The target is an ECF subfamily RNA polymerase sigma-24 subunit from Lysinibacillus.

Target sequence: MNIEEIFYLHNHTIFKYLYYLLNDEKLAEDYTQETFVRYLNHHQTIKEGADLAWLRCTARNLAYDHYRRKRIIQFVPFLQQHEEQVSPSPHQWLMQREDAKILYLAIRKLKITYRDVIILRKIEGLSIEETSNTLGWNEGKVKNTLKRALVALKKQLGGEMDEE

Starting minibinder: MTEEEKKRRARMLIKQIERTLEKAERARGEYREALALIIYLYLGALFRLSPEDFDEIVRENLGLTRSERRELRRNVRRVRRKFGIPSRR

All structures here are computed, and the effect of each change is predicted rather than measured.

The first candidate changes the binder's Arg19 to Glu, Tyr42 to Phe and Arg48 to Glu. The modelled interaction gets much weaker than in the starting design, which remains the baseline, and no reliable pose emerges. Arg19 forms salt bridges with the target's Glu29 and Asp30, and Arg48 with its Glu5, so both reversals probably turn attraction into repulsion. Tyr42, against the target's Phe7, loses only a hydroxyl.

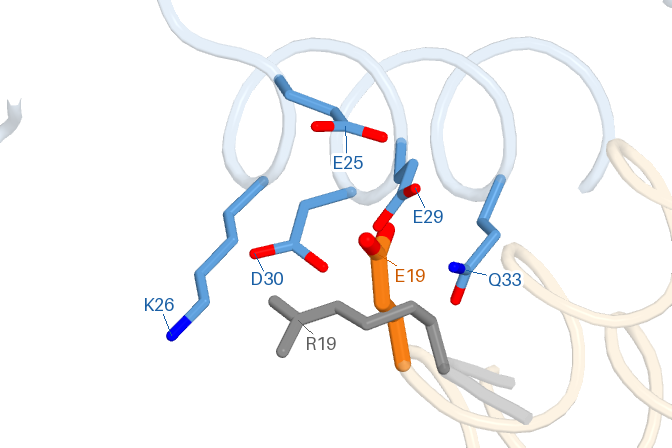
Arg19 to Glu, overlaid on the baseline pose near the target's Lys26, Glu29 and Asp30, with the old side chain gray, the new one orange and target residues blue. Only one of the repeated predictions is pictured each time, with dashes for its possible hydrogen bonds; the discussion ignores those that don't recur across predictions.

Next come Arg9 to His, Arg19 to Lys and Gly84 to Glu. Predicted binding falls sharply, leaving the binder's placement uncertain. Lysine keeps the charge at 19 but lacks arginine's reach and broad hydrogen-bonding head. The other changes could equally be responsible: Arg9 lies against the target's His12, and Gly84 makes a backbone hydrogen bond to its Gln44 from a loop that may need glycine's flexibility.

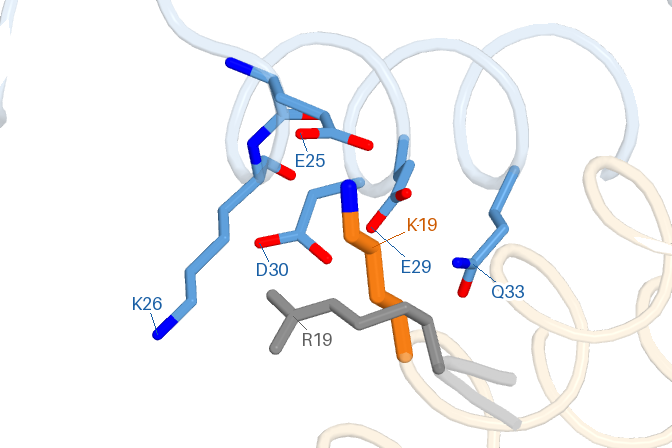
Arg19 to Lys, overlaid on the baseline pose beside the target's Glu29 and Asp30.

Changing Ile38 to Tyr, Leu41 to Met, Leu49 to Met and Phe83 to Tyr greatly weakens the modelled interaction. In the baseline, Ile38 sits against the target's Phe7, Phe36 and Leu40, and Leu41 against its Ile3, Glu4 and Phe7. Leu49 meets the target's Tyr8, and Phe83 its Leu40 and Asn41. This largely hydrophobic surface may not accept new shapes and hydroxyls, though there is no dependable pose to inspect.

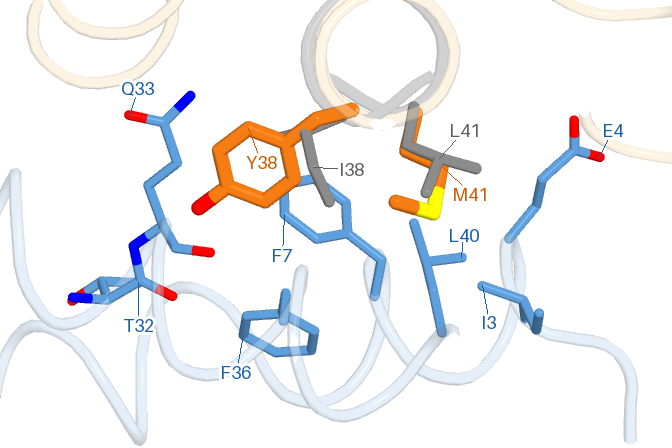
Ile38 to Tyr and Leu41 to Met, with the target's Ile3, Phe7, Phe36 and Leu40.

With Lys15 to Arg, Tyr42 to Leu and Ala45 to Ile, the modelled interaction gets weaker. Locally, little looks amiss: Arg15 keeps the salt bridge to the target's Glu25, Leu42 still meets its Phe7, and Ile45 presses on its Phe7, Tyr8 and Asn11. However, the binder's Met12 leaves the target's His12 and Trp93, and Arg48 loses its salt bridge. Extra bulk at 45 may be shifting the binder.

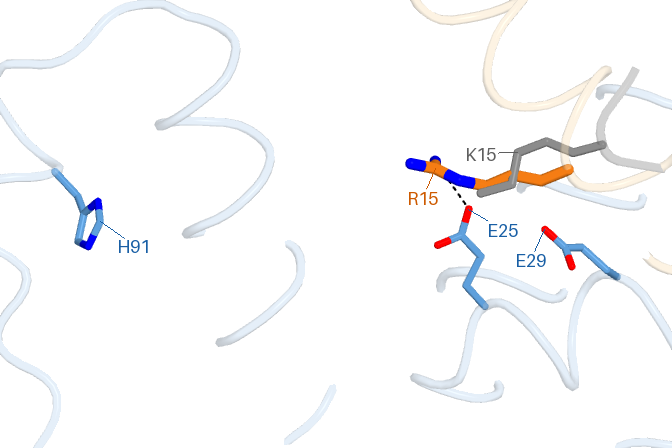
Lys15 to Arg, with the target's Glu25, Glu29 and His91.

Another candidate combines Arg19 to Lys, Lys23 to Val, Tyr31 to Trp and Ala34 to Ser. Computed binding is far weaker, with no convincing docking. Valine cannot make Lys23's salt bridge to the target's Asp30, an acid that Arg19 also engages. Meanwhile, positions 31 and 34, both beside the target's Val37, become bulkier and more polar respectively.

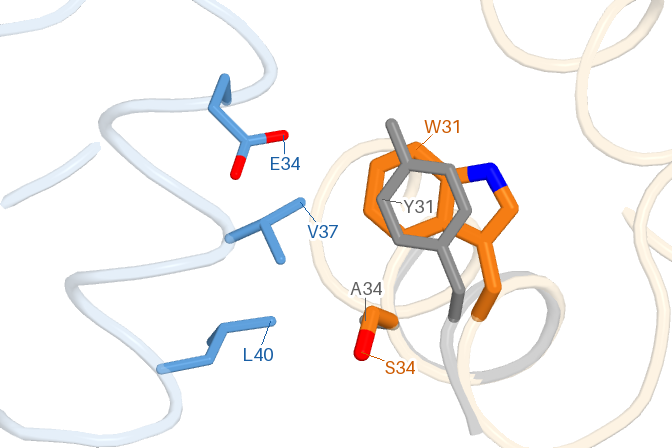
Tyr31 to Trp and Ala34 to Ser, overlaid on the baseline pose near the target's Glu34, Val37 and Leu40.

Arg19 to Asn, Tyr31 to Asp, Arg80 to Glu and Ile85 to Val together weaken the modelled interaction severely, and the pose becomes unreliable. Asn19 has no charge for the target's Glu29 and Asp30, and Glu80 puts an acid where arginine paired with the target's Glu4. The smaller side chains at 31 and 85 probably also sacrifice packing, on the target's Val37 and on its Ile3 and His43 respectively.

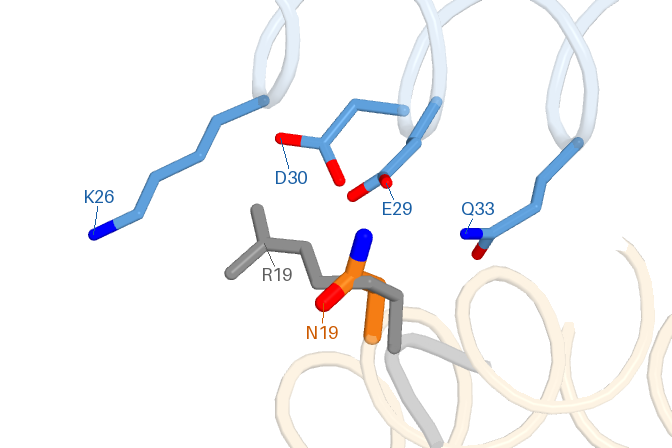
Arg19 to Asn, overlaid on the baseline pose by the target's Lys26, Glu29 and Asp30.

Three changes in the first helix, Arg9 to Leu, Met12 to Ile and Thr20 to Leu, give a weaker modelled interaction. Arg9 and Met12 both rest on the target's His12, with Met12 also reaching its Phe15. Their replacements abandon these residues and gather around the target's Trp93. Leu20 still touches the target's Gln33 but cannot make threonine's hydrogen bond, and Arg48 again loses its salt bridge. Added hydrophobicity apparently does not compensate.

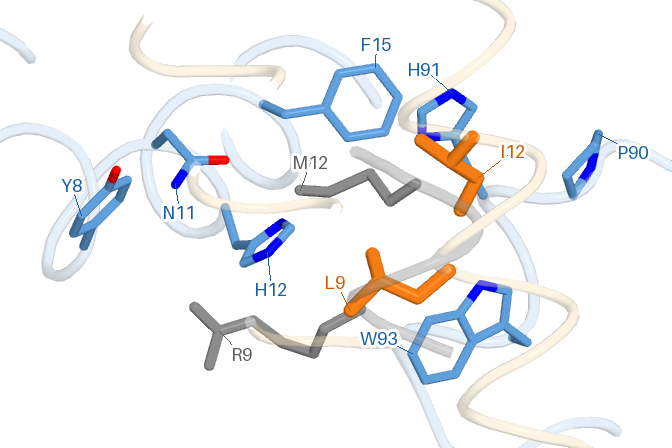
Met12 to Ile and Arg9 to Leu, with the target's His12, Phe15, Pro90 and Trp93.

When Thr20 goes to Asn, Leu41 to Phe and Tyr42 to Leu, predicted binding drops steeply and no clear pose remains. Asparagine may not reproduce threonine's hydrogen bond to the target's Gln33. Leu42 has already appeared in a candidate that stayed docked, which casts more suspicion on position 20 or on a rigid ring at 41 crowding the target's Ile3 and Phe7.

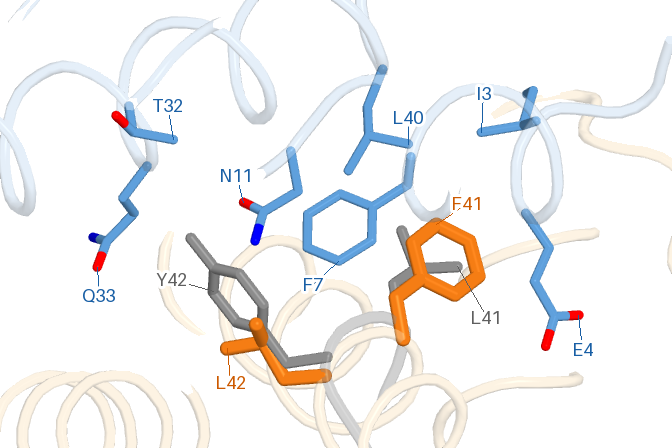
Leu41 to Phe and Tyr42 to Leu, with the target's Ile3, Glu4 and Phe7.

The next candidate carries Arg9 to Leu, Thr20 to Trp, Tyr42 to Trp and Arg80 to Leu. Its modelled interaction is much weaker and its position unresolved. The tryptophans may be too large for sites against the target's Gln33 and Phe7. Leu80 also forfeits the salt bridge to the target's Glu4, while position 9 gives up the arginine lying on its His12.

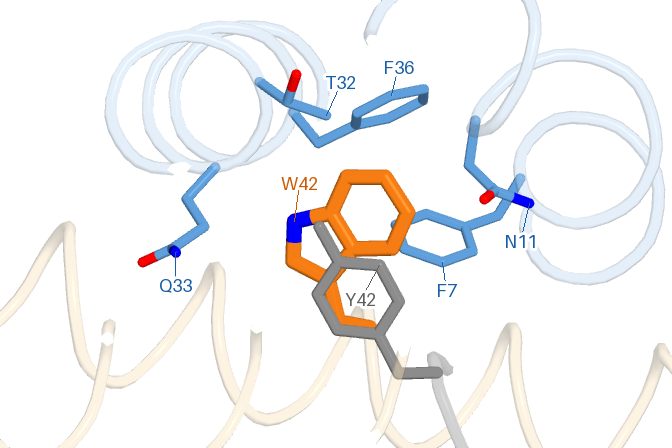
Tyr42 to Trp, overlaid on the baseline pose near the target's Phe7, Thr32 and Phe36.

Leu13 to Met, Leu35 to Trp, Leu41 to Ala and Ala45 to Leu bring a large fall in predicted binding, without a trustworthy pose. Alanine removes most of the side chain that covers the target's Ile3 and Phe7. Positions 13, 35 and 45 only graze the target in the baseline, but that need not mean they have room for longer or larger residues.

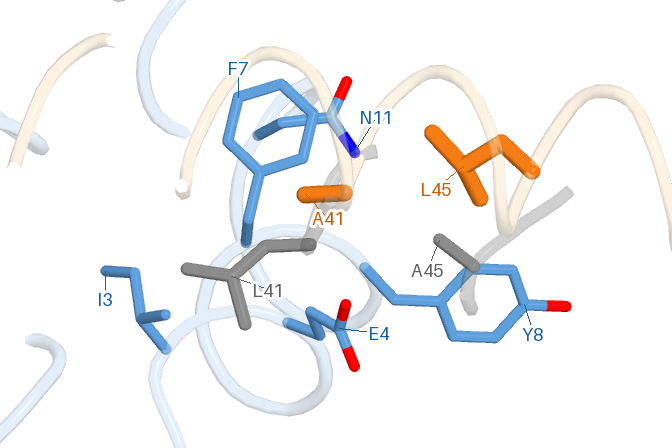
Leu41 to Ala and Ala45 to Leu, with the target's Ile3, Phe7 and Tyr8.

With Arg8 to Phe, Asn75 to Glu and Arg88 to Ser, the modelled interaction gets stronger, and this candidate becomes the baseline. Phe8 lies on the target's Trp93 as arginine did, and an aromatic ring plausibly suits that indole better. Position 75 has no lasting target contact either way, and Ser88 gives up arginine's contact with the target's Glu4. Phe8 is the likeliest contributor, though it is not tested alone.

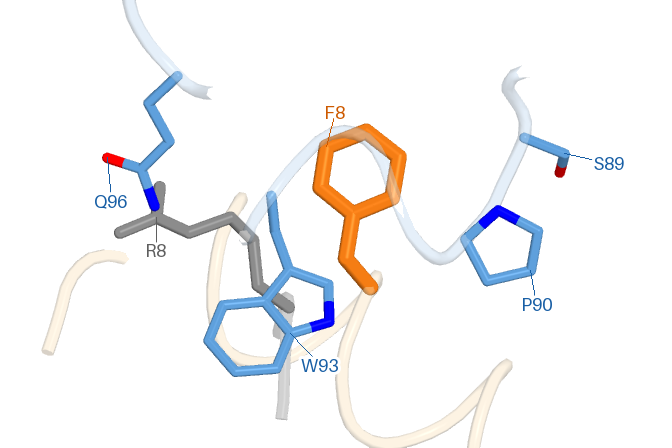
Arg8 to Phe, with the target's Pro90 and Trp93.

From that baseline, Leu41 to Glu, Arg80 to Met and Phe83 to Leu make the modelled interaction far weaker, and the binder finds no settled position. Glu41 brings a negative charge up to the target's Phe7 and Glu4, just as Met80 removes the salt bridge to that same glutamate. Leu83 probably covers the target's Leu40 and Asn41 less fully than the ring does.

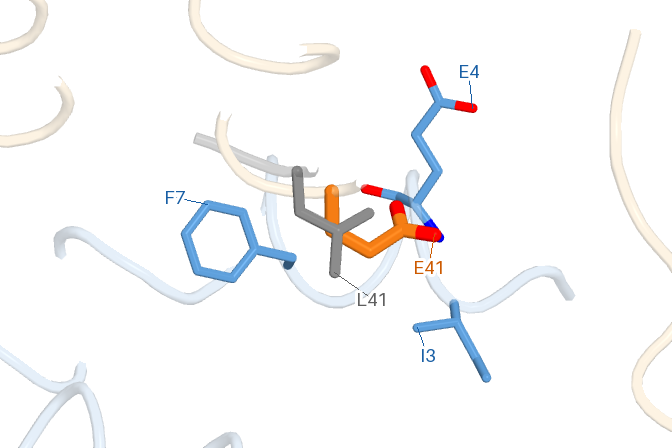
Leu41 to Glu, with the target's Ile3, Glu4 and Phe7.

Arg11 to Tyr, Gln16 to Met, Lys23 to His and Leu64 to Ile strengthen the modelled interaction, and all are carried forward. Tyr11 reaches the target's Ser89, where arginine had no stable contact, and Met16 settles against its Glu29 and Thr32, where glutamine only brushed the surface. His23 trades the salt bridge to the target's Asp30 for a hydrogen bond and still bonds to its Gln33. Ile64 stays off the interface. Thr20 regains its hydrogen bond while Lys15 loses its salt bridge, so the gain may be a net effect.

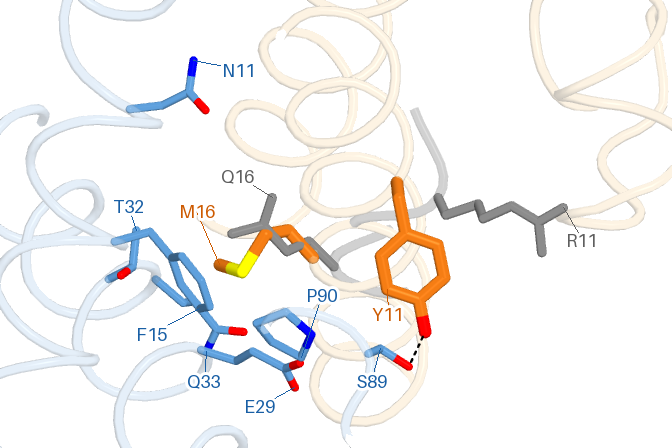
Gln16 to Met and Arg11 to Tyr, with the target's Glu29, Thr32 and Ser89.

Changing Leu37 to Phe, Gly44 to Tyr and Glu52 to Lys makes the modelled interaction stronger, giving a new baseline. Phe37 keeps leucine's contact with the target's Leu40 and extends to its Ile3. Tyr44 fills space that glycine left empty, lying along the target's Glu4 and hydrogen bonding to its Glu5. Lys52 makes no persistent contact, though its charge may suit this acidic region. Elsewhere, Lys15 pairs with the target's Glu25 and Glu29, and Met12 shifts from its Asn11 and His12 toward its Pro90.

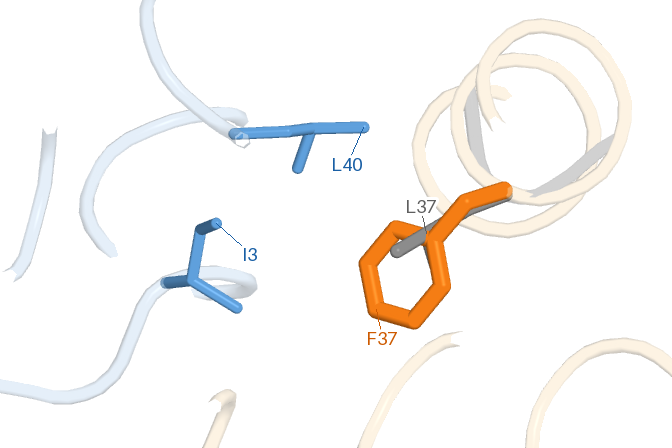
Leu37 to Phe, with the target's Ile3 and Leu40.

After Tyr31 to Glu, Leu35 to Tyr and Tyr40 to Phe, predicted binding is weaker, so the baseline stands. Glu31 loses tyrosine's hydrogen bond to the target's Glu34 and its packing on the target's Val37. Phe40 still touches the target's Glu4 but has no hydroxyl to bond with it. Tyr35 merely keeps leucine's contact with the target's Gln33, and the binder's Ala34 and Ile38 each lose some hydrophobic packing. The two original tyrosines seem useful for both ring and hydroxyl.

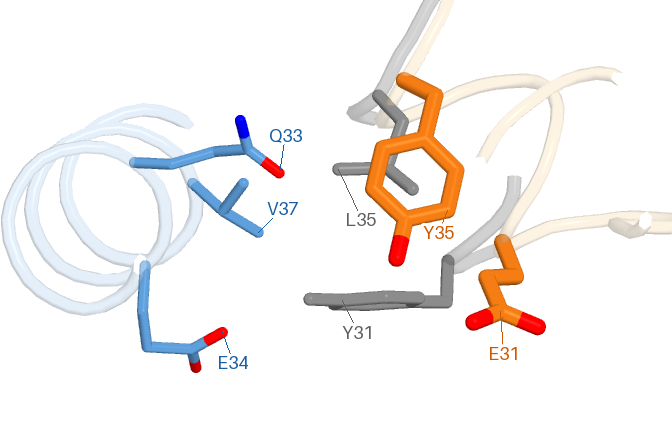
Tyr31 to Glu and Leu35 to Tyr, with the target's Gln33, Glu34 and Val37.

Tyr11 to Met, Met16 to Ala and Tyr42 to Leu leave the modelled interaction essentially unchanged, and the baseline is kept. Met11 touches the target's Pro88 instead of its Ser89, Ala16 withdraws from its Glu29, and Leu42 meets its Gln33 as well as its Phe7. Thr20 and His23 lose hydrogen bonds to that glutamine, while His23 gains one to the target's Asp30. The three changed positions appear adaptable, unless gains and losses cancel.

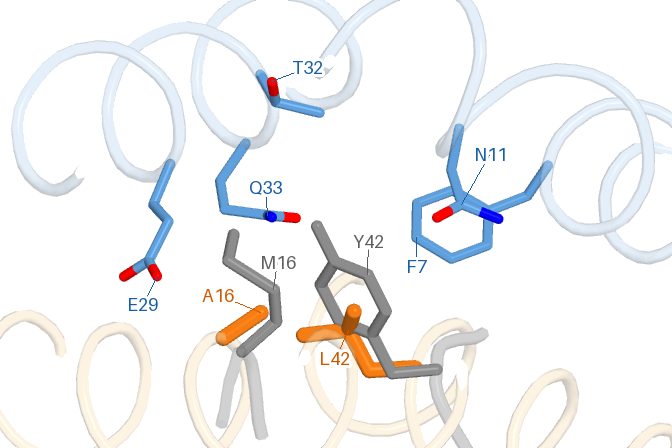
Tyr42 to Leu and Met16 to Ala, with the target's Phe7, Glu29 and Gln33.

The best design is therefore the baseline that introduced Phe37, Tyr44 and Lys52. Its interface is modelled with confidence, and its predicted binding is far stronger than the starting design's.

Final sequence: MTEEEKKFRAYMLIKMIERTLEHAERARGEYREALAFIIYLYLYALFRLSPKDFDEIVRENLGITRSERRELRREVRRVRRKFGIPSSR

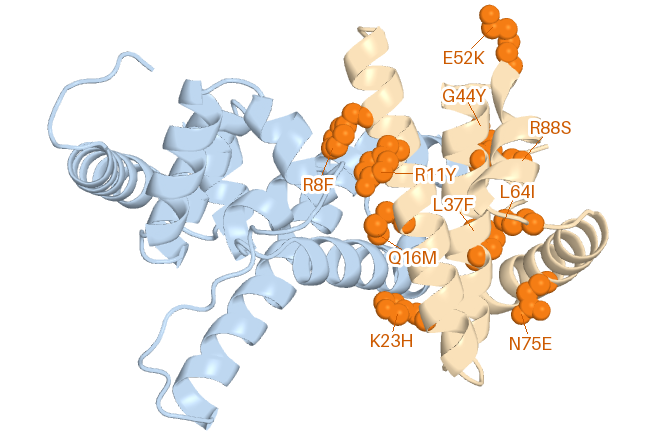
The whole final complex, with the target pale blue, the binder pale orange and the side chains that differ from the start as orange spheres.

The predictions favor a closely fitted hydrophobic center, though changes came in groups and individual roles are inferred. The binder's Phe37, Ile38, Leu41, Phe83 and Ile85 together cover the target's Ile3, Phe7, Phe36 and Leu40, with a small Ala45 alongside. At the target's Pro90 and Trp93, they favor an aromatic Phe8, next to Met12.

Around that center, the predictions favor partners for the target's acids: Lys15 and Arg19 for its Glu25, Glu29 and Asp30, Arg48 for its Glu5 and Arg80 for its Glu4. Tyrosines at binder positions 31, 40 and 44 both pack and donate hydrogen bonds to target glutamates, while Thr20 and His23 suit the target's Gln33. Binder positions 11, 16 and 42 allow some variation.

The predictions argue against acids facing this acidic surface, extra bulk at binder positions 20 and 45, and replacing Arg19, Leu41 or Arg80, since every candidate that altered one of those three lost its reliable pose.